# Reading a nanobody interface on a DUF4411 protein

The target is a DUF4411 family protein from Succinatimonas. The site in question is mostly helical, with hydrophobic patches set among polar and charged side chains.

Target sequence: MDKYLLDTNIFINAHRQYFPIDFCPAFWSFLEKLNQKGEVYSIENVWSEIARGSDQDLLKAWAKEHKSMFLNIDVKTALSVGQIIGDLQKSSYGFREVAIAEFAAAADSFVVAFAKENGFTVVSHEVSSKASISKKHIKIPDICSLYKVPYISIYQLFTKKKDVYQFVLKDLQDI

Starting nanobody sequence: EVQLVESGGGVVQPGGSLRLSCVASRISLALMLFAWYRQTPGNQRDWLATILVNDNILYADSVKGRFTVSRDNAKNTVYLQMNSLRPEDTALYYCRDGLFSYWGQGTLVTVSS

The predicted pose of the binder on its target:
Amino acid sequence: MDKYLLDTNIFINAHRQYFPIDFCPAFWSFLEKLNQKGEVYSIENVWSEIARGSDQDLLKAWAKEHKSMFLNIDVKTALSVGQIIGDLQKSSYGFREVAIAEFAAAADSFVVAFAKENGFTVVSHEVSSKASISKKHIKIPDICSLYKVPYISIYQLFTKKKDVYQFVLKDLQDI
Amino acid sequence: EVQLVESGGGVVQPGGSLRLSCVASRISLALMLFAWYRQTPGNQRDWLATILVNDNILYADSVKGRFTVSRDNAKNTVYLQMNSLRPEDTALYYCRDGLFSYWGQGTLVTVSS
């Protein structure tokens, strides 16, 4: 059974742009149903980033109601972050120290490390730096590729689950 | 609920030294990374250094060779040893945990003749 780990931007971009909670509750129910089946999770660092939002933020309220979806970090994952960061410092790509530090301090480093140590596929909106890996901005797909951690977009997740789950708009006949 | 308390700031002359402390509560330092930042009025917080769970340490170029980070897991404390201080090091210094991104209240360092 494949397990998927969501980064922070999946939640934020969904609520702000694509699937606002008060407009497209079906997306949020989709996440909840996949979590109930043991297929979709995130981590407590991601929850903490969401929780820094305004008290009026529907996403913050949603995250508080679904805290069990956000798994705790263990020592193994924390040590794995350290190993990844050490490797990035020594890499032939020549990442800037400030870019490495920002990656280390963000939930992104823990998302990749957790997925690596526990056999998850990362789900992210970020795209690979195919032509040139940026020395200033470390992206999740690039680190996933370096450590052979599977990653997909949210749209690829929809495609994988389309035979089990569908989004439907509210009954338009009543408009 | 993580609490971080910085201390050890003060007034020093150029070329002087200070050691800052950050005591963490409600979190095990052994599971965490910690970072030091500083802020001058009207500016964003500038990253200075990060210590990882495996004791790997990152430094910003502006402080490399002058600042040293260490920690004592038994005391749940992270230290910033600042040497060869310059007037441009005058700032409010913060520690930050990397797991939940809580900040302390800061400790003021003033470097002036």
């Amino acid at each position: 059974m494949d397990k998927y780990l969501l980064d922070t931007n999946i939640f934020i971009n969904a609520h702000r742009q694509y699937f606002p909670i008060d407009f497209c509750p079906a997306f949020w129910s989709f996440l909840e149903k996949l979590n109930q089946k043991g297929e979709v999770y995130s981590i407590e660092n991601v929850w903490s980033e969401i929780a820094r939002g305004s008290d009026q933020d529907l996403l913050k309220a949603w995250a508080k109601e679904h805290k069990s979806m956000f798994l705790n970090i263990d020592v193994k994952t924390a040590l794995s972050v350290g190993q990844i960061i050490g490797d990035l410092q020594k890499s032939s790509y020549g990442f800037r120290e400030v870019a490495i530090a920002e990656f280390a301090a963000a939930a992104d480093s823990f998302v990749v490390a957790f997925a690596k140590e526990n056999g998850f596929t990362v789900v992210s909106h970020e795209v690979s730096s195919k032509a040139s890996i940026s020395k200033k901005h470390i992206k999740i797909p690039d680190i996933c590729s370096l450590y052979k951690v599977p990653y997909i977009s949210i749209y690829q997740l929809f495609t994988k689950k389309k035979d089990v789950y569908q989004f439907v708009l509210k009954d338009l006949q009543d408009i | 609920e993580v609490q971080l308390v910085e201390s050890g700031g003060g007034v020093v002359q150029p070329g002087g030294s200070l050691r800052l402390s950050c005591v963490a509560s409600r979190i095990s330092l052994a599971l965490m990374l910690f970072a030091w930042y500083r802020q001058t009025p009207g500016n964003q917080r500038d990253w200075l250094a990060t210590i990882l769970v495996n004791d790997n340490i990152l430094y910003a170029d502006s402080v490399k060779g002058r600042f040293t980070v260490s920690r004592d897991n038994a005391k749940n404390t992270v230290y910033l040893q600042m040497n060869s201080l310059r007037p441009e090091d005058t700032a409010l210094y913060y520690c930050r945990d990397g797991l939940f991104s809580y900040w302390g209240q800061g400790t003021l360092v003033t470097v002036s003749s």

All structures and changes in binding described here are computed, and none has been measured. Residues are numbered sequentially along each chain, without an antibody numbering scheme. Each candidate carries substitutions in the nanobody and is compared with the template, the best design so far.

## CDR2 and the helical face

What happens when CDR2 takes a proline, in p.Leu58Pro? The candidate ranks far worse. Leu58 rests against the target's Ile85, Gln89, Ile100 and Ala101, a largely nonpolar patch, and with proline the model finds no reliable binding arrangement. Proline has less reach and restricts the backbone, and either could be responsible.

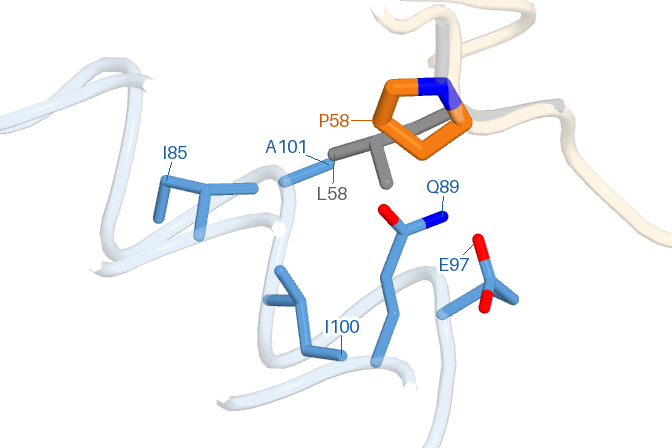
The p.Leu58Pro candidate is laid onto the template's pose, with the old side chain gray, the new one orange, and target Ile85, Gln89, Glu97, Ile100 and Ala101 blue. The close-ups each come from a single predicted structure, whose polar contacts are dashed; the text goes by what most predictions agree on, which may be fewer bonds.

How does an aromatic ring fare there, in p.Leu58Tyr? It comes out far behind in the prediction. Leucine's defined contacts give way to an uncertain placement of the nanobody, perhaps because the long, rigid ring fits this patch poorly.

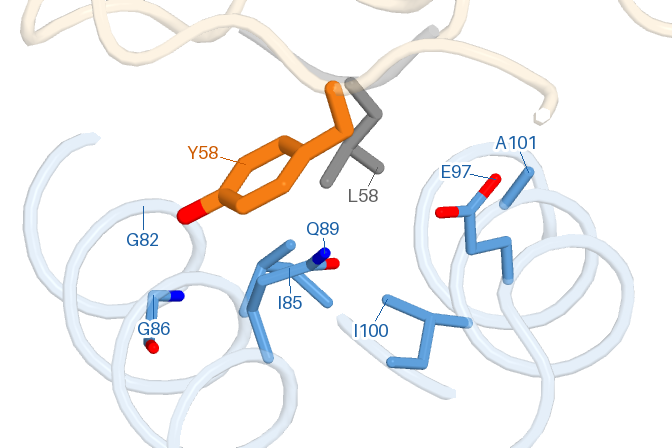
The p.Leu58Tyr substitution is shown among target residues including Ile85, Gln89, Ile100 and Ala101.

What about changing CDR2 and CDR3 together, with p.Val53Phe/p.Phe100Asn? The pair is predicted to be very harmful. In the template, Val53 touches target Ala78 and Leu79, while Phe100 lies against target Glu44 and Ser48 and hydrogen-bonds through its backbone to Arg52. The candidate cannot be placed with confidence. Added bulk at 53, the lost ring at 100, or both could be the cause.

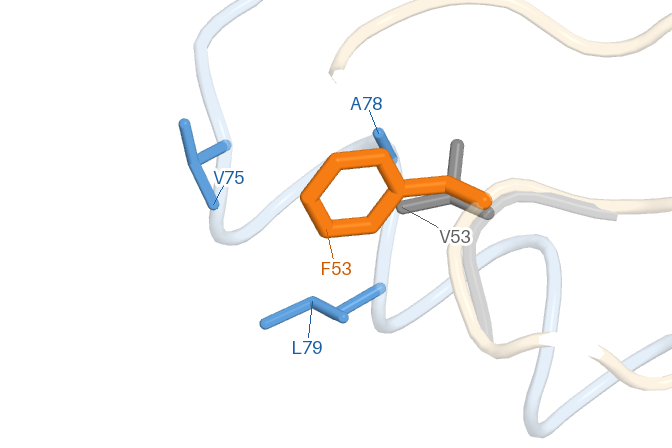
The p.Val53Phe substitution appears beside target Val75, Ala78 and Leu79.

What does a positive charge do, in p.Leu58Lys? By the model, this candidate is much less likely to bind, and no dependable complex emerges. Lysine is flexible, but putting its charge where leucine meets target Ile85 and Ile100 would probably mean giving up favorable contact with water.

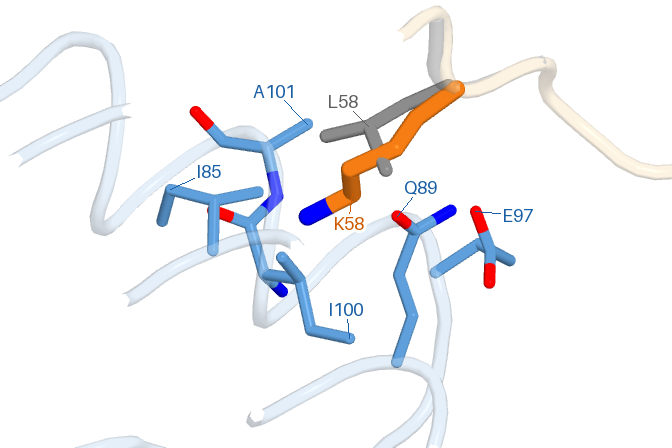
The p.Leu58Lys candidate is overlaid on the template's pose, with target Ile85, Gln89, Glu97, Ile100 and Ala101.

## CDR1 alongside CDR2

And lysine in CDR1, as p.Leu31Lys? It ranks about the same, so the template stays. Leu31 touches target Val75, whereas lysine finds no lasting partner. That hydrophobic contact appears to contribute little.

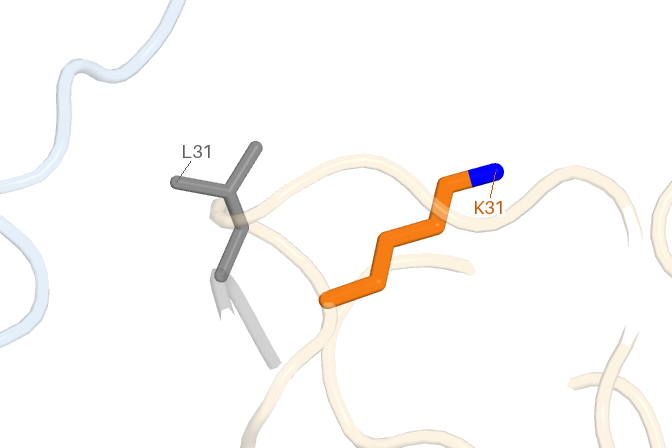
The p.Leu31Lys substitution is shown with the old binder laid onto the new pose and no target residue near enough to draw.

What comes of two aromatic substitutions, p.Thr50Phe/p.Leu58Trp? The result is far inferior by the score. Thr50 only grazes target Ala101, which Leu58 also contacts, and with both enlarged the model settles on no trustworthy arrangement. Crowding is plausible, though neither substitution can be blamed separately.

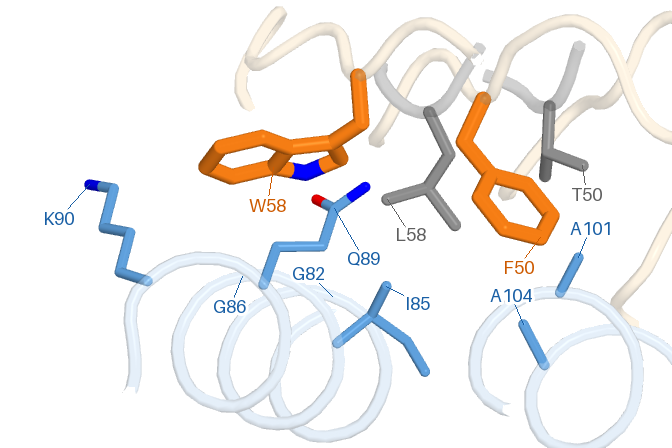
The p.Thr50Phe/p.Leu58Trp pair is drawn with target residues including Ile85, Gln89, Ala101 and Ala104.

How does p.Leu33Phe/p.Leu58Ile compare? It is predicted to be harmless, without a gain, and is not carried forward. Phe33 keeps leucine's contacts with target Ala104 and Phe110 and adds Ala105. Ile58 holds on to target Ile85 and Ile100, trading Gln89 and Ala101 for Glu97. An aliphatic side chain of leucine's size seems acceptable at 58, at least in this pairing.

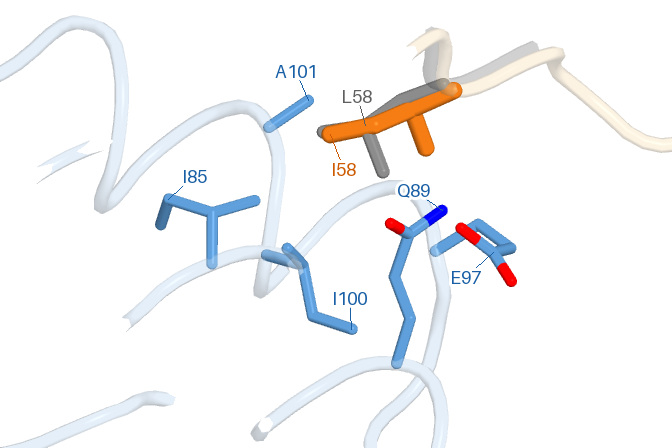
The p.Leu58Ile substitution is shown with target Ile85, Gln89, Glu97, Ile100 and Ala101.

What follows from trimming a CDR2 side chain, with p.Val53Ala? The candidate ranks far better and becomes the template. Valine meets target Ala78 and Leu79, while alanine in this prediction meets only Ala78. The contacts alone do not explain the gain. One possibility is that a methyl group lets the loop sit against the helix more comfortably than branched valine does.

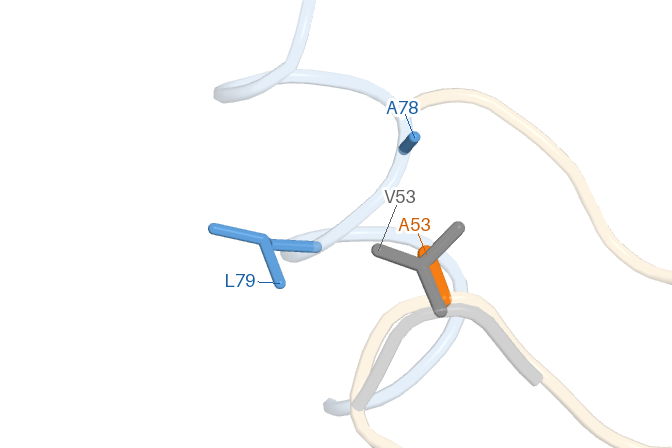
The p.Val53Ala substitution faces target Ala78 and Leu79.

Where does p.Ala53Pro/p.Leu58Val land against this new template? It falls far behind in the prediction. Alanine's contact with target Ala78 and leucine's seat around Ile85 give way to an unresolved complex. Proline may distort the loop and valine may be too short, but their effects cannot be separated.

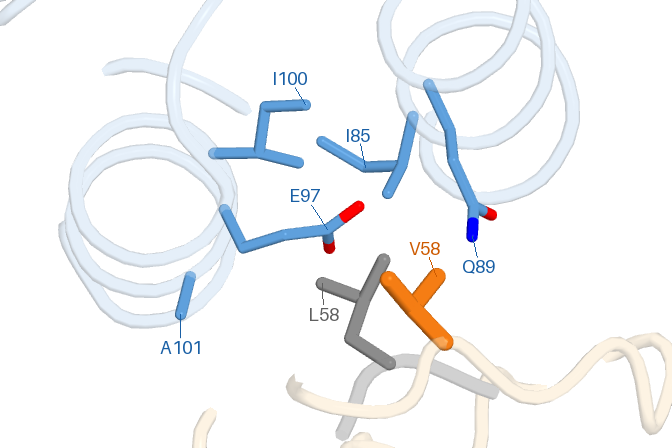
The p.Leu58Val substitution appears with target Ile85, Gln89, Glu97, Ile100 and Ala101.

## Polar contacts of CDR3 and CDR2

What is the effect of adding a hydroxyl, with p.Phe100Tyr? The rank hardly moves, and phenylalanine stays. Tyrosine still lies against target Glu44 and now hydrogen-bonds to it, but the contact with Ser48 and the backbone bond to Arg52 disappear. The gain and the losses may simply cancel.

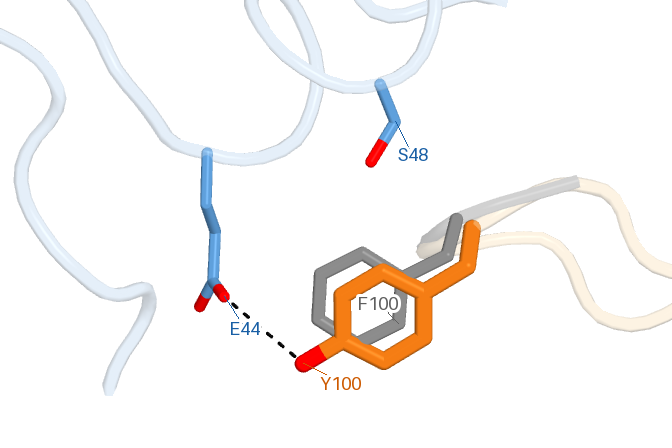
The p.Phe100Tyr substitution is drawn beside target Glu44 and Ser48.

What if two neutral amides become charged, in p.Asn54Asp/p.Asn56Arg? The model makes this candidate much less likely to bind. In the template, Asn54 hydrogen-bonds to the backbone of target Gly82, and Asn56 to target Gln89. Asp54 merely skims the helix, and Arg56 bonds to Gly82 in place of Gln89. Elsewhere, binder Leu58 loses target Ile100 and Ala101, and binder Leu31 loses Asp74. Aspartate lacks asparagine's side-chain hydrogen-bond donor and arginine is much longer, so together they may shift the loop.

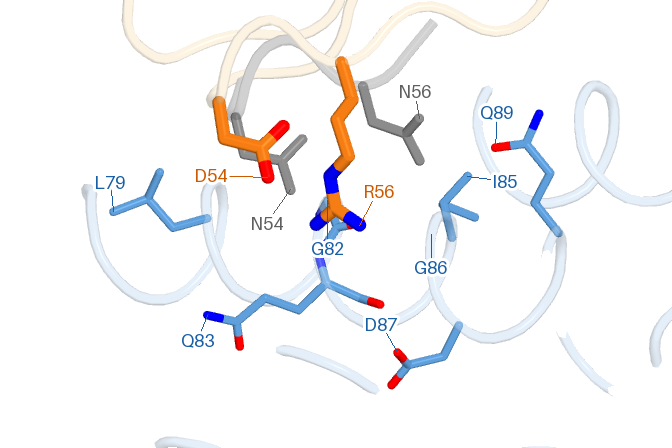
The p.Asn54Asp/p.Asn56Arg pair is shown with target residues including Leu79, Gly82, Gln83 and Gln89.

How does CDR3 respond to p.Gly98Asn/p.Ser101Gly? This candidate comes out ahead in the prediction, and both substitutions join the template. Gly98 only brushes target Asn45, Ala105 and Phe110, whereas Asn98 settles against Ala105. Position 101 stays marginal, near target Arg52. Binder Arg96 gains a hydrogen bond to the backbone of Ala105, although binder Leu33 loses target Ala104. Closer engagement of Ala105 may explain the result, but the credit belongs to the pair.

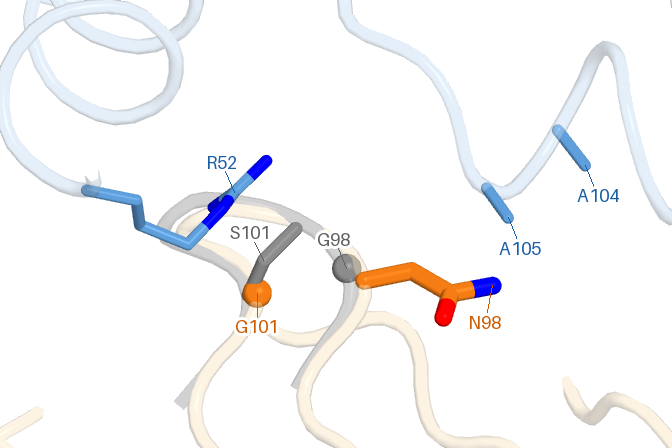
The p.Gly98Asn/p.Ser101Gly pair appears with target Arg52, Ala104 and Ala105.

## Nonpolar contacts across the three loops

What do proline and glycine bring, in p.Leu33Pro/p.Ala53Gly? Together they are predicted to be strongly harmful. Pro33 keeps the contact with target Phe110, but Gly53 scarcely reaches Ala78 and Leu79, both of which alanine contacts in the current template. The hydrogen bonds from binder Asn54 and Asn56 vanish, and framework Trp47 loses target Val98. Binder Asp61 gains a backbone bond to target Glu97, though this brings like charges together. Altered backbone flexibility may be changing how the whole nanobody sits.

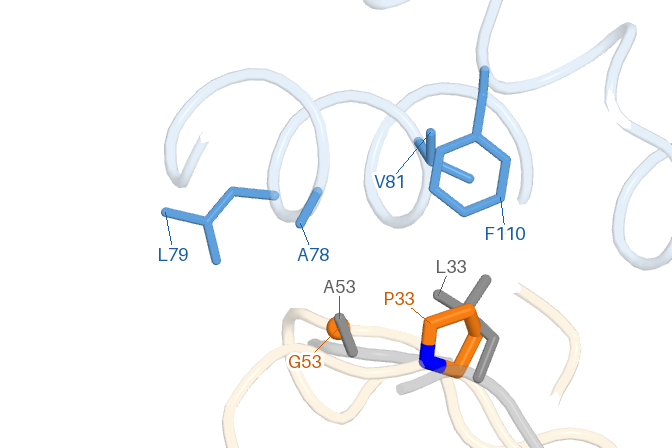
The p.Leu33Pro/p.Ala53Gly pair is drawn with target Ala78, Leu79, Val81 and Phe110.

Does moving a side-chain branch matter, in p.Leu31Ile? The candidate is about level by the score and is not kept. Isoleucine retains target Val75 and exchanges Asp74 for Ala78. As with lysine earlier, this position seems tolerant.

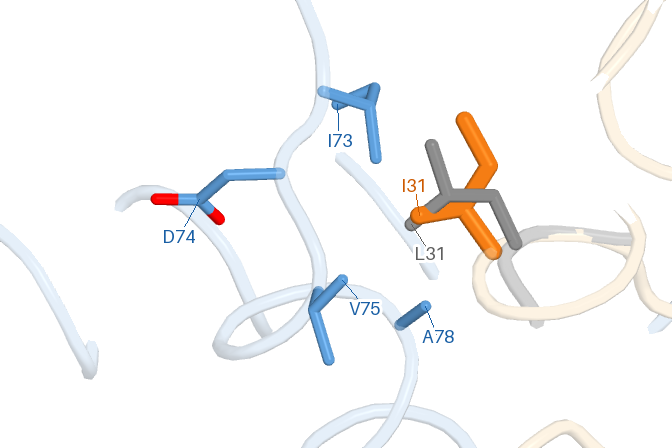
The p.Leu31Ile substitution sits near target Ile73, Asp74, Val75 and Ala78.

What about the neighboring substitutions p.Leu58Tyr/p.Tyr59Lys? They rank far worse. Tyr58 touches target Gln89, Glu97 and Ile100 but gives up Ile85 and Ala101, and Lys59 loses its predecessor's faint contact with Glu97. Again binder Asn54 and Asn56 lose their hydrogen bonds, Trp47 leaves target Val98, and binder Asp61 approaches Glu97. Tyr58 is a reasonable suspect, given its result alone on the starting template, but Lys59 may contribute.

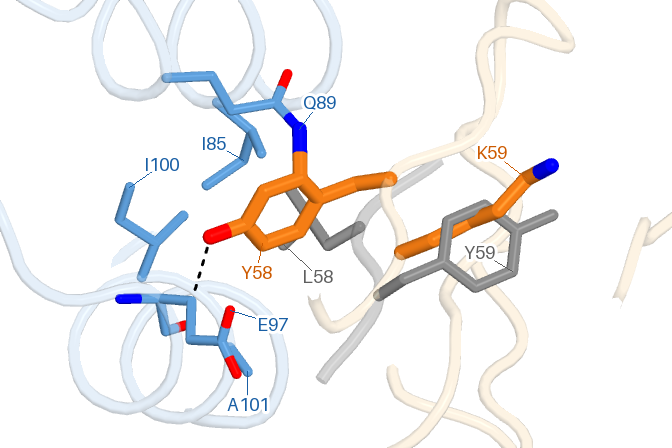
The p.Leu58Tyr/p.Tyr59Lys pair is shown with target Ile85, Gln89, Glu97, Ile100 and Ala101.

How do the aliphatic exchanges p.Leu33Ile/p.Leu99Val fare? By the model, binding is about as likely as before, and the template stands. Ile33 adds target Val81 to the existing contact with Phe110. Val99 preserves leucine's contacts with target Ile73 and Phe110, along with its backbone hydrogen bond to Asn45. So little changes that a level outcome is understandable.

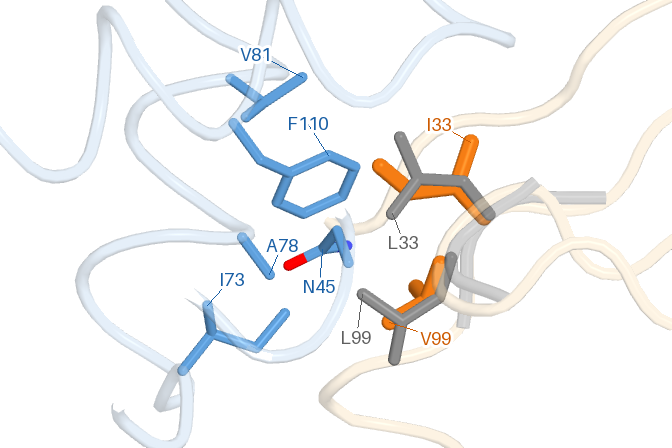
The p.Leu33Ile/p.Leu99Val pair appears with target Asn45, Ile73, Ala78, Val81 and Phe110.

## The whole interface

The best design carries p.Val53Ala/p.Gly98Asn/p.Ser101Gly. It ranks far better than the starting nanobody, and its interface is predicted with confidence.

Final nanobody sequence: EVQLVESGGGVVQPGGSLRLSCVASRISLALMLFAWYRQTPGNQRDWLATILANDNILYADSVKGRFTVSRDNAKNTVYLQMNSLRPEDTALYYCRDNLFGYWGQGTLVTVSS

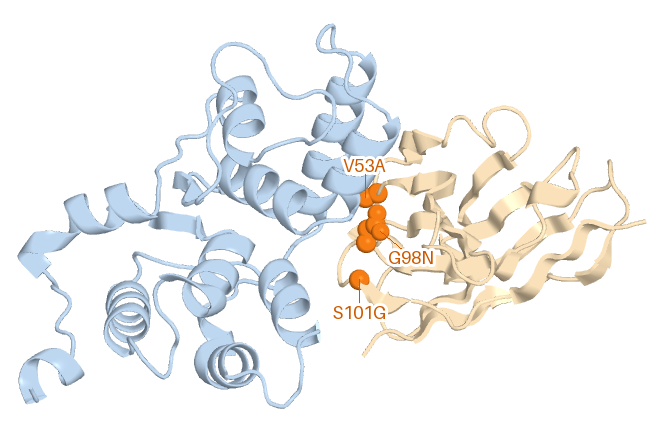
The final complex is shown with the target pale blue, the binder pale orange, and the side chains that differ from the start as orange spheres.

So what does this target want from a binder? The predictions favor a closely fitted CDR2: a small alanine at 53 against target Ala78 and Leu79, neutral asparagines at 54 and 56 bonding to target Gly82 and Gln89, and a medium aliphatic side chain at 58 against target Ile85 and Ile100. Binder Trp47, Leu52 and Ile57 also make contacts, though no candidate tests them.

In CDR3, they favor Asn98 together with Gly101, with Arg96 bonding to target Ala105. Leucine or valine serves at 99, and phenylalanine or tyrosine at 100. In CDR1, position 31 is permissive, and 33 accepts leucine, isoleucine or phenylalanine against target Phe110 in the combinations tried.

The predictions argue against proline, tyrosine or lysine at 58. On the less direct evidence of paired substitutions, they also discourage large rings at 50 and 58 together, charges at 54 and 56 together, and phenylalanine, proline or glycine at 53.